# An antibody Fv against Rubisco small subunit 1

The target is ribulose bisphosphate carboxylase small subunit 1 from Hydrogenovibrio marinus.

Target sequence (residues unprefixed): MSQELDYPSSLSAPTSRKAETFSYLPKMTTDQIKAQVEYIISKGWNPAIEHSEPENAFSYYWYMWKLPMFGDTDANVVLAEVDACIKANPNNHVRLIGYDNYAQSQGANMLVKRGDM

Starting Fv (heavy chain H:, light chain L:, each numbered sequentially): VH: QVQLVESGGGVVRPGRSLRLSCAASGFTFRSYAMNWVRQAPGKGLEWVAYIRYFGSIKYYRDSVKGRFTISRDDSKNTLYLQMNSLRTEDTAVYYCARTIPLSEDDFLLTDAMDVWGLGTTVTVSS VL: DIVMTQSPLSLSVTPGEPASISCRSSQSLLNFFAQYELDWYLQKPGHSPQLLIYLASYRASGVPDRFSGSGSGTEYTLKISRVEAEDVGVYYCMQTYRFPMTFGQGTKLEIK

Here is the predicted structure of the unmutated complex.
């Protein structure tokens, strides 16, 4: 499943089971989020942070939060940007993406914070 | 040891420009966010500007937006503040300050300023 | 902007006695990682500011253990268990939760 991967959107996933289950997903701890960032970095993928209003979670595009795209392998910098994104967009869903730029595919996609309804 | 040294202050008339420099030594400058903080004579501390590592993200207090520019040259371990269209209310001692580093062991998200320079004085008067 | 309000603005303390300084923010300083983004600084007469406490309760390197910080939400306290002569100066709280970062007005500590 690699053809959707130049775009920061979960809507290229066929059904939005992730979107359908957002309200039911357990809240991730800081350590769990950090472990996922470290996993993304360990795979050689590019971490990215995206956000969207809950009512637009099914759109083709989520908004990209500005993040250094290359040369940044420090998981704590990514975590700091998750917090910055949440502060700027307090009612939105926030997700962590790992882009495999070599394969031009999305290697990881996970909801970090569920938006308020 | 870890040190920050400001320079470039002086006395200027309103409307003129100054460029402050902050020379860093004793630490890996490019890995730290940096700040300018000012203190008017007899007054409290006032945050002015912030720049992240890599220089891609900058923030300013509203009263200096559009007039001041924070920048960094990581190859020279130097922080800058370009101050244009200076006003009398910009008169202050200007400090550069380093943000406390993120710890690998514990994630502590802080922009606390653990190292400060001695300051450089800017006086804007007619 | 987040307004930081310190009290008292001035205090005079007998050496060896405790001191307490309060800081209140106009909104909560709690971040996503459950940390309170409130710092304390001391500016001794004629000197640059120095960091005492960060994230409400963590002592900066080299700060004596007679200094402690506490608080949550919108209310924070700096305590000095036994004031010494070198503690004279102006104490500032500062929030780093949201830009622009803002300081309290300062609390001047003097020795009786």
């Amino acid at each position: 499943m690699s053809q959707e991967l130049d775009y920061p959107s979960s809507l290229s996933a066929p059904t939005s089971r992730k979107a359908e289950t957002f309200s039911y997903l357990p809240k991730m701890t800081t350590d769990q989020i950090k472990a996922q960032v470290e996993y993304i970095i360990s795979k050689g993928w590019n971490p990215a942070i995206e956000h969207s209003e809950p009512e637009n979670a099914f759109s083709y595009y989520w908004y990209m939060w500005k993040l250094p795209m290359f040369g940044d392998t420090d998981a704590n910098v990514v975590l700091a940007e998750v917090d910055a994104c949440i502060k700027a967009n307090p009612n939105n869903h926030v997700r962590l993406i790992g882009y495999d730029n070599y394969a031009q595919s999305q290697g990881a996609n996970m909801l970090v914070k569920r938006g308020d309804m | 040891q870890v040190q920050l040294v400001e320079s470039g202050g002086g006395v200027v008339r309103p409307g003129r420009s100054l460029r402050l420099s902050c020379a860093a030594s004793g630490f890996t400058f490019r890995s730290y966010a940096m700040n300018w903080v000012r203190q008017a004579p007899g007054k409290g501390l006032e945050w002015v500007a912030y720049i992240r590592y890599f220089g891609s993200i900058k923030y300013y207090r509203d009263s200096v937006k559009g007039r001041f520019t924070i920048s960094r040259d990581d190859s020279k371990n130097t922080l800058y503040l370009q101050m244009n269209s200076l006003r009398t209310e910009d008169t202050a001692v200007y400090y550069c300050a380093r943000t406390i580093p993120l710890s690998e062991d514990d994630f502590l998200l802080t922009d606390a300023m653990d190292v400060w320079g001695l300051g450089t004085t800017v006086t804007v008067s007619s | 902007d987040i307004v930081m309000t310190q009290s008292p603005l001035s205090l005079s303390v007998t050496p060896g006695e405790p001191a307490s300084i309060s800081c209140r923010s106009s909104q909560s300083l709690l971040n996503f990682f459950a940390q309170y983004e409130l710092d304390w600084y001391l500016q001794k007469p004629g000197h640059s500011p120095q960091l005492l406490i960060y994230l409400a309760s963590y002592r900066a390197s080299g700060v004596p253990d007679r200094f402690s910080g506490s608080g949550s939400g919108t209310e924070y306290t700096l305590k000095i268990s036994r004031v010494e002569a070198e503690d004279v100066g102006v104490y500032y709280c500062m929030q780093t939760y949201r830009f622009p970062m803002t300081f309290g007005q300062g609390t001047k500590l003097e020795i009786k």

All structures and outcomes here come from computational prediction, with no laboratory measurement behind them.

## Trial 1: H:F54E + L:F33W

H:F54 in CDR-H2 rests against D72, while L:F33 in CDR-L1 touches T30, L79 and D83. The double mutant outperforms the start in silico and becomes the parent sequence.

H:E54 forms a salt bridge with K66, despite lying near the like-charged E81. L:W33 keeps the old ring's partners, adds V82 and hydrogen-bonds to D83, which phenylalanine's side chain cannot do. Either mutation, or both, could explain the gain.

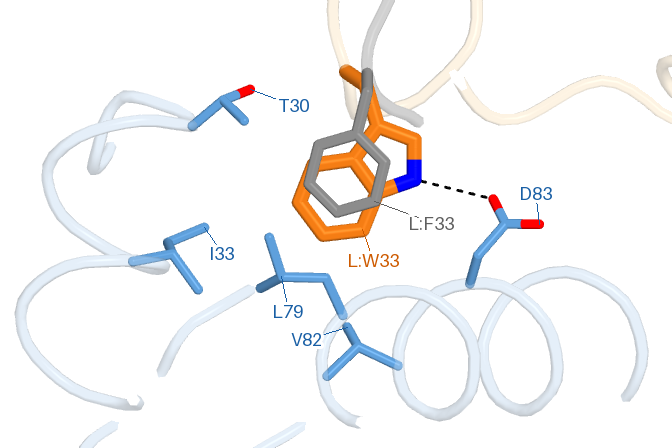
L:F33W beside T30, I33, L79, V82 and D83, with the old side chain gray, the new one orange and target residues blue. In every panel, a dashed line is a polar contact in that particular model; a bond that most other predictions lack is treated as absent in the text.

## Trial 2: H:Y53S

H:Y53 in CDR-H2 only grazes A80 and E81. Serine comes out far behind the parent sequence in the prediction, and the complex cannot be modelled reliably. Such light contacts do not explain the loss; the ring may support the loop's shape.

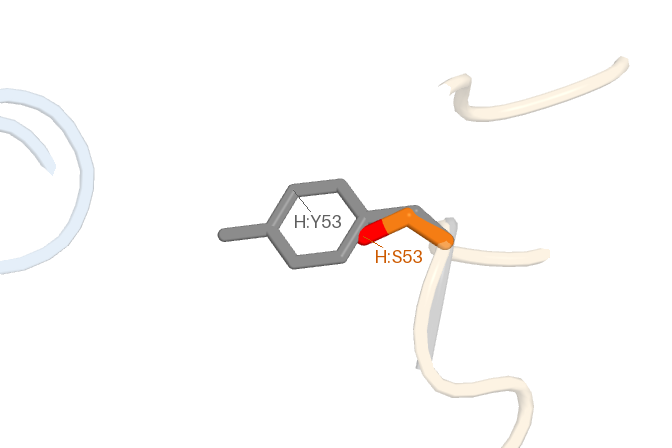
H:Y53S, with the old binder superimposed on the new pose.

## Trial 3: H:L102Y + H:D105S

In CDR-H3, H:L102 lies against N76, V77 and A80, and H:D105 has a backbone hydrogen bond with K34. This pair is inferior by the score.

H:Y102 retains only N76, H:S105 has no stable partner, and H:S103 loses its backbone bond to N76. Poorer nonpolar packing and lost hydrogen bonds may both contribute.

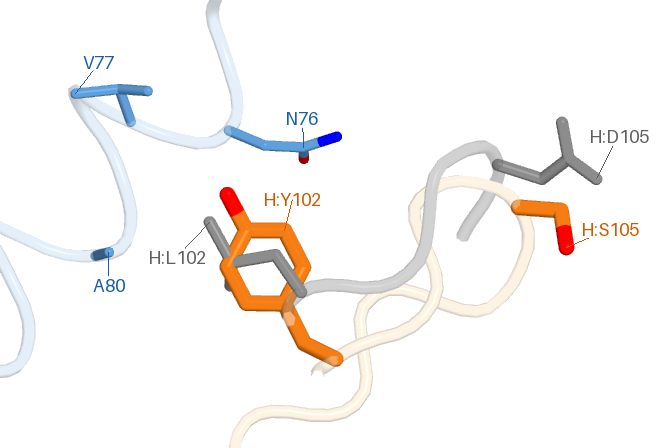
H:L102Y + H:D105S with N76, V77 and A80.

## Trial 4: H:E104L + L:W33H

H:E104 in CDR-H3 brushes N76, whereas L:W33 contacts T30, L79, V82 and D83. The variant underperforms by a wide margin in silico, and its placement is uncertain. Smaller, more polar histidine may fill the tryptophan's site poorly, but removing the glutamate could also matter.

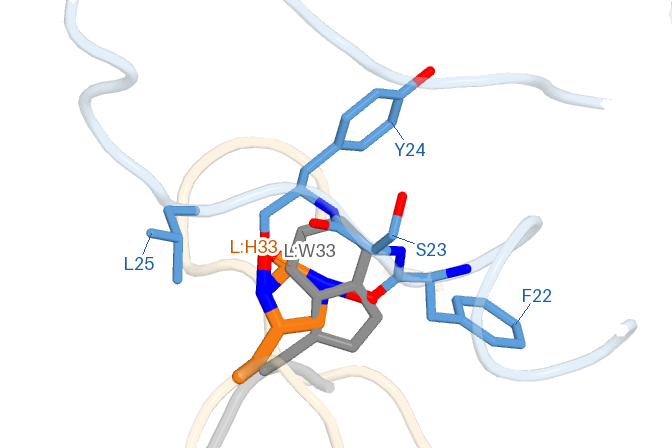
L:W33H with F22, S23, Y24 and L25, the old binder overlaid on the new pose.

## Trial 5: H:E104S

Here H:E104, with its marginal contact to N76, changes alone. The prediction puts serine behind the parent sequence.

H:S104 skims D74 and N76, which explains little. Farther away, the H:E54 salt bridge and CDR-H2 contacts with W65 and A80 disappear as other contacts form, suggesting an indirect shift in the fit.

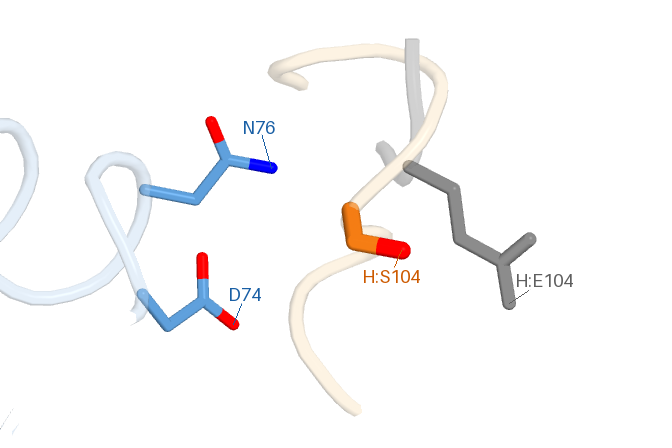
H:E104S near D74 and N76.

## Trial 6: H:E54D

H:E54 both packs against K66 and pairs with its charge. By the score, aspartate is inferior.

The salt bridge and the proximity to E81 remain, and H:S56 gains a hydrogen bond to K66. However, H:D54 does not pack against the lysine, and H:L102 loses V77 and A80. With charge unchanged, glutamate's extra methylene appears to matter.

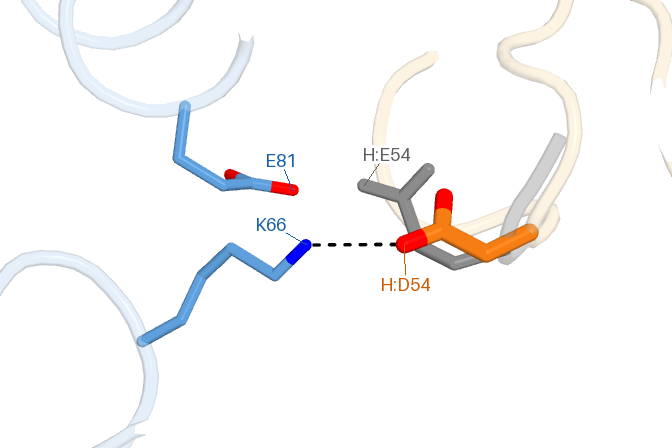
H:E54D with K66 and E81.

## Trial 7: H:E54D + H:L109F

H:E54 engages K66, and H:L109 in CDR-H3 sits against A80 and D83. Together the mutations underperform the parent sequence in silico.

H:F109 adds L79, while H:D54 again keeps the salt bridge without the packing. Since aspartate alone is unfavorable, the effect of phenylalanine remains unclear.

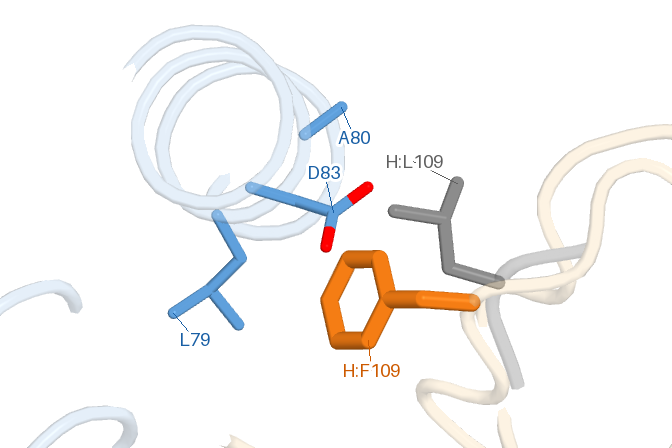
H:L109F beside L79, A80 and D83.

## Trial 8: H:I57F

H:I57 in CDR-H2 leans on W65. Phenylalanine comes out behind in the prediction.

The ring reaches Q3 and K66 as well as W65, but the H:E54 salt bridge and the H:R52 hydrogen bond to A80 are lost. The added bulk seems to gain packing at the expense of more useful polar contacts.

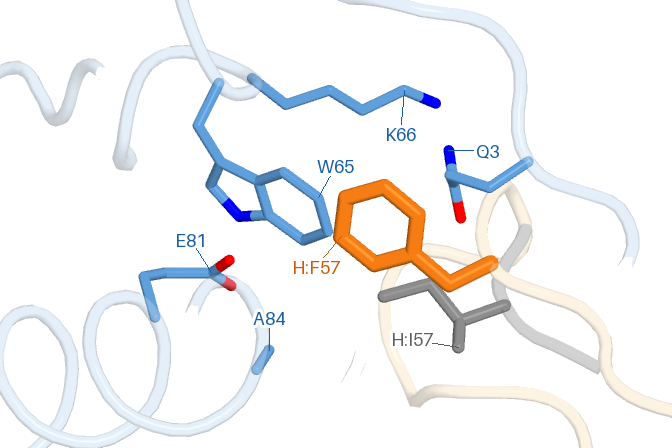
H:I57F among Q3, W65, K66, E81 and A84.

## Trial 9: H:R52Y + H:L102Y

H:R52 in CDR-H2, close to K66, forms a salt bridge with E81 and hydrogen-bonds to the A80 backbone. H:L102 covers N76, V77 and A80. The score rates the two tyrosines inferior to the parent sequence.

H:Y52 hydrogen-bonds to A80 and E81 and touches A84, but offers no positive charge. H:Y102 bonds to D74 while giving up V77 and A80. Either the lost ion pair or the lost packing could be responsible.

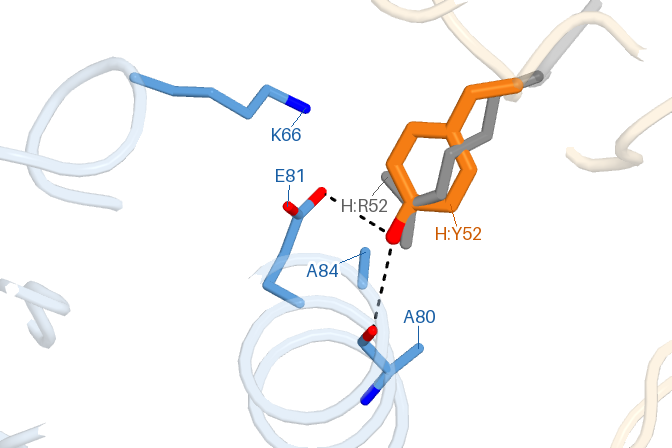
H:R52Y with K66, A80, E81 and A84.

## Trial 10: H:L102Y + H:L109F

These leucines lie along one target helix, H:L102 at N76, V77 and A80, and H:L109 at A80 and D83. In the prediction, the combination falls far behind.

H:Y102 loses A80 and H:F109 gains L79. Although H:D106 acquires a salt bridge to K34, L:W33 loses L79 and H:R52 its bond to A80. Two larger rings may crowd their neighbors away from the helix.

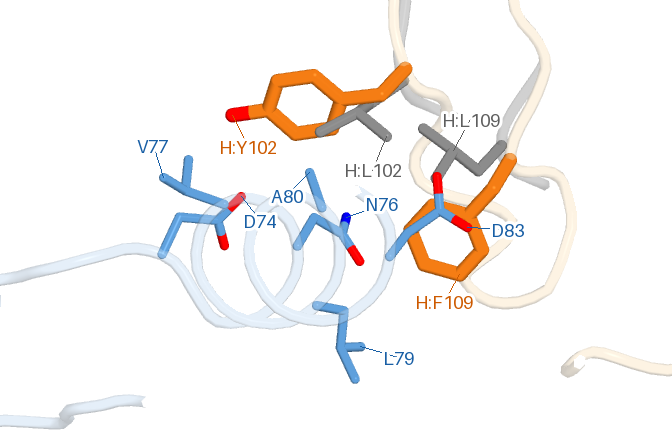
H:L102Y + H:L109F with D74, N76, V77, L79, A80 and D83.

## Trial 11: H:Y59L + H:D111E

H:Y59 in CDR-H2 lightly touches K87 and A88, and H:D111 in CDR-H3 forms a salt bridge with K87. The variant is far inferior by the score and has no dependable modelled arrangement. A longer acid might misalign the bridge, or the tyrosine might be structural; this trial cannot separate them.

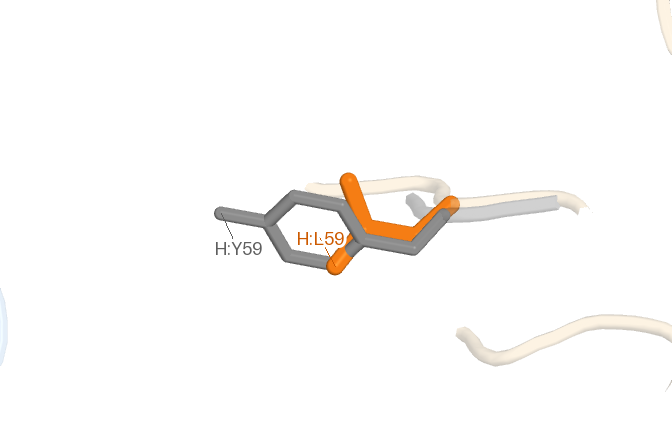
H:Y59L, with the old binder superimposed on the new pose.

## Trial 12: L:Y97K

L:Y97 in CDR-L3 makes only glancing contact with K87. Lysine comes out ahead in the prediction and joins the parent sequence. It too scarcely reaches K87, so the contacts leave the improvement unexplained.

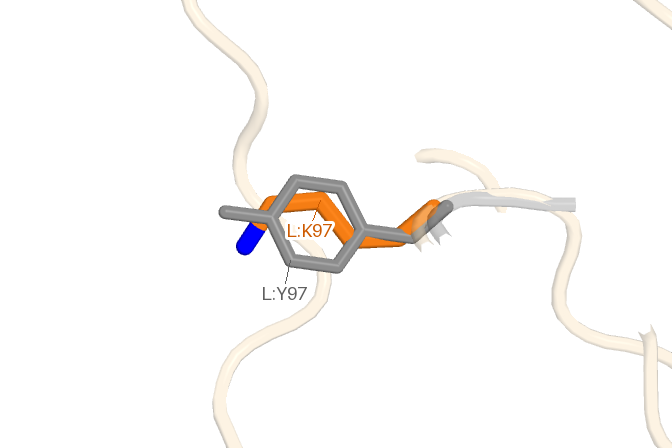
The side chains exchanged in L:Y97K.

## Trial 13: H:L109Y

H:L109 still rests on A80 and D83. Tyrosine greatly underperforms the updated parent sequence in silico, leaving no trustworthy pose. A large ring with a hydroxyl may fit poorly against the helix, consistent with both variants containing H:L109F.

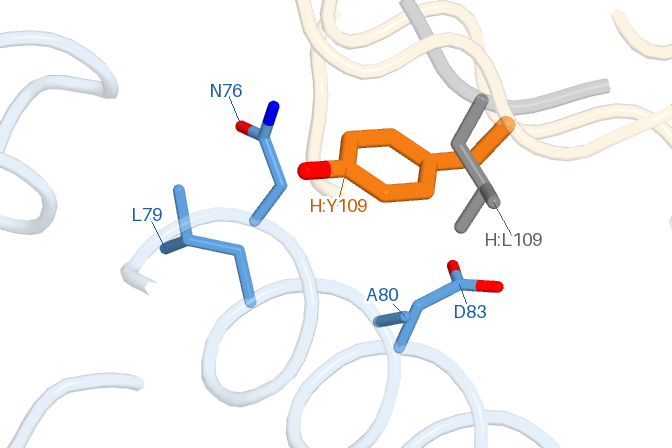
H:L109Y with N76, L79, A80 and D83.

## Trial 14: L:A34D

L:A34 in CDR-L1 has no consistent target contact. Aspartate is superior by the score and is carried into the parent sequence.

L:D34 forms a salt bridge with K27, and nearby L:F32 gains a backbone hydrogen bond to the same residue. The acid probably helps by extending the interface to this loop lysine.

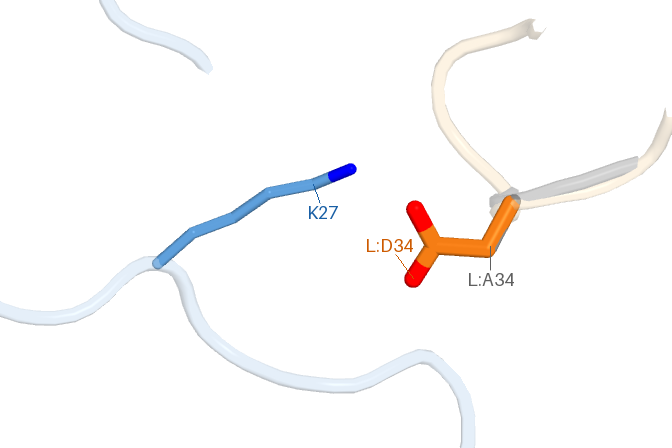
L:A34D beside K27.

## Trial 15: H:F107V

H:F107 in CDR-H3 lies over N76, L79 and A80. Valine underperforms the parent sequence in silico.

H:V107 keeps L79 but otherwise shifts to T30 and K34. H:L102 loses N76 and V77, and H:D105 its bond to K34, suggesting that the phenyl ring helps seat the whole loop.

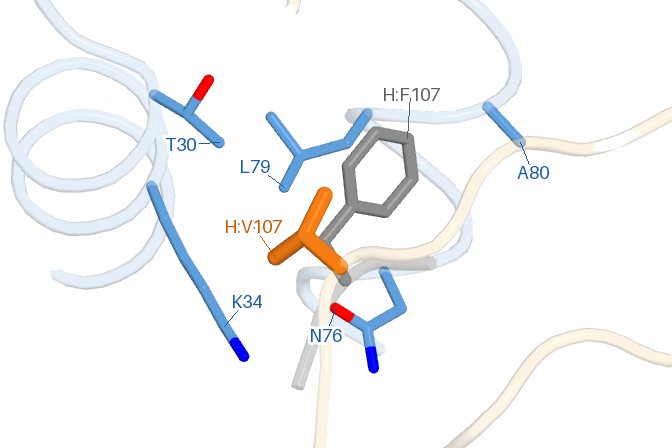
H:F107V among T30, K34, N76, L79 and A80.

## The resulting Fv: H:F54E + L:F33W + L:A34D + L:Y97K

The best design is that of trial 14, which comes out far ahead of the start in the prediction and has a confidently modelled interface.

Final sequence: VH: QVQLVESGGGVVRPGRSLRLSCAASGFTFRSYAMNWVRQAPGKGLEWVAYIRYEGSIKYYRDSVKGRFTISRDDSKNTLYLQMNSLRTEDTAVYYCARTIPLSEDDFLLTDAMDVWGLGTTVTVSS VL: DIVMTQSPLSLSVTPGEPASISCRSSQSLLNFWDQYELDWYLQKPGHSPQLLIYLASYRASGVPDRFSGSGSGTEYTLKISRVEAEDVGVYYCMQTKRFPMTFGQGTKLEIK

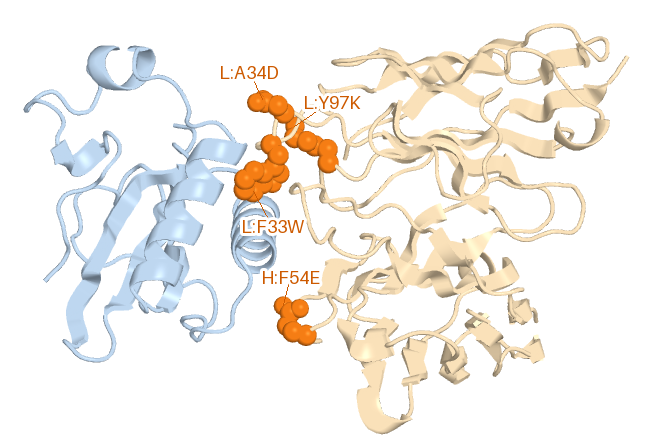
The final complex, with the target pale blue, the binder pale orange and side chains that differ from the start as orange spheres.

## What the predictions favor

The predictions favor closely fitted hydrophobic side chains along the helix from N76 to A88: leucines at H:102 and H:109, and phenylalanine at H:107. The best design also uses L:W33 to combine packing with a hydrogen bond to D83, and L:F32 to cover I33, I86, V112 and K113.

Around this core, they favor complementary charges: H:R52 with E81, H:E54 with K66, L:D34 with K27, and H:D111 and L:E37 with K87. Single mutations support glutamate over aspartate at H:54 and aspartate over alanine at L:34. They also favor H:Y53, H:E104 and L:K97, so sparse contact does not make a position free to change.

The changes to avoid, by these predictions, are shrinking H:Y53 or H:F107 and placing aromatic rings at H:57, H:109 or probably H:102, which is varied only in combination. Added contacts appear to be worth little when they displace existing salt bridges or helix packing.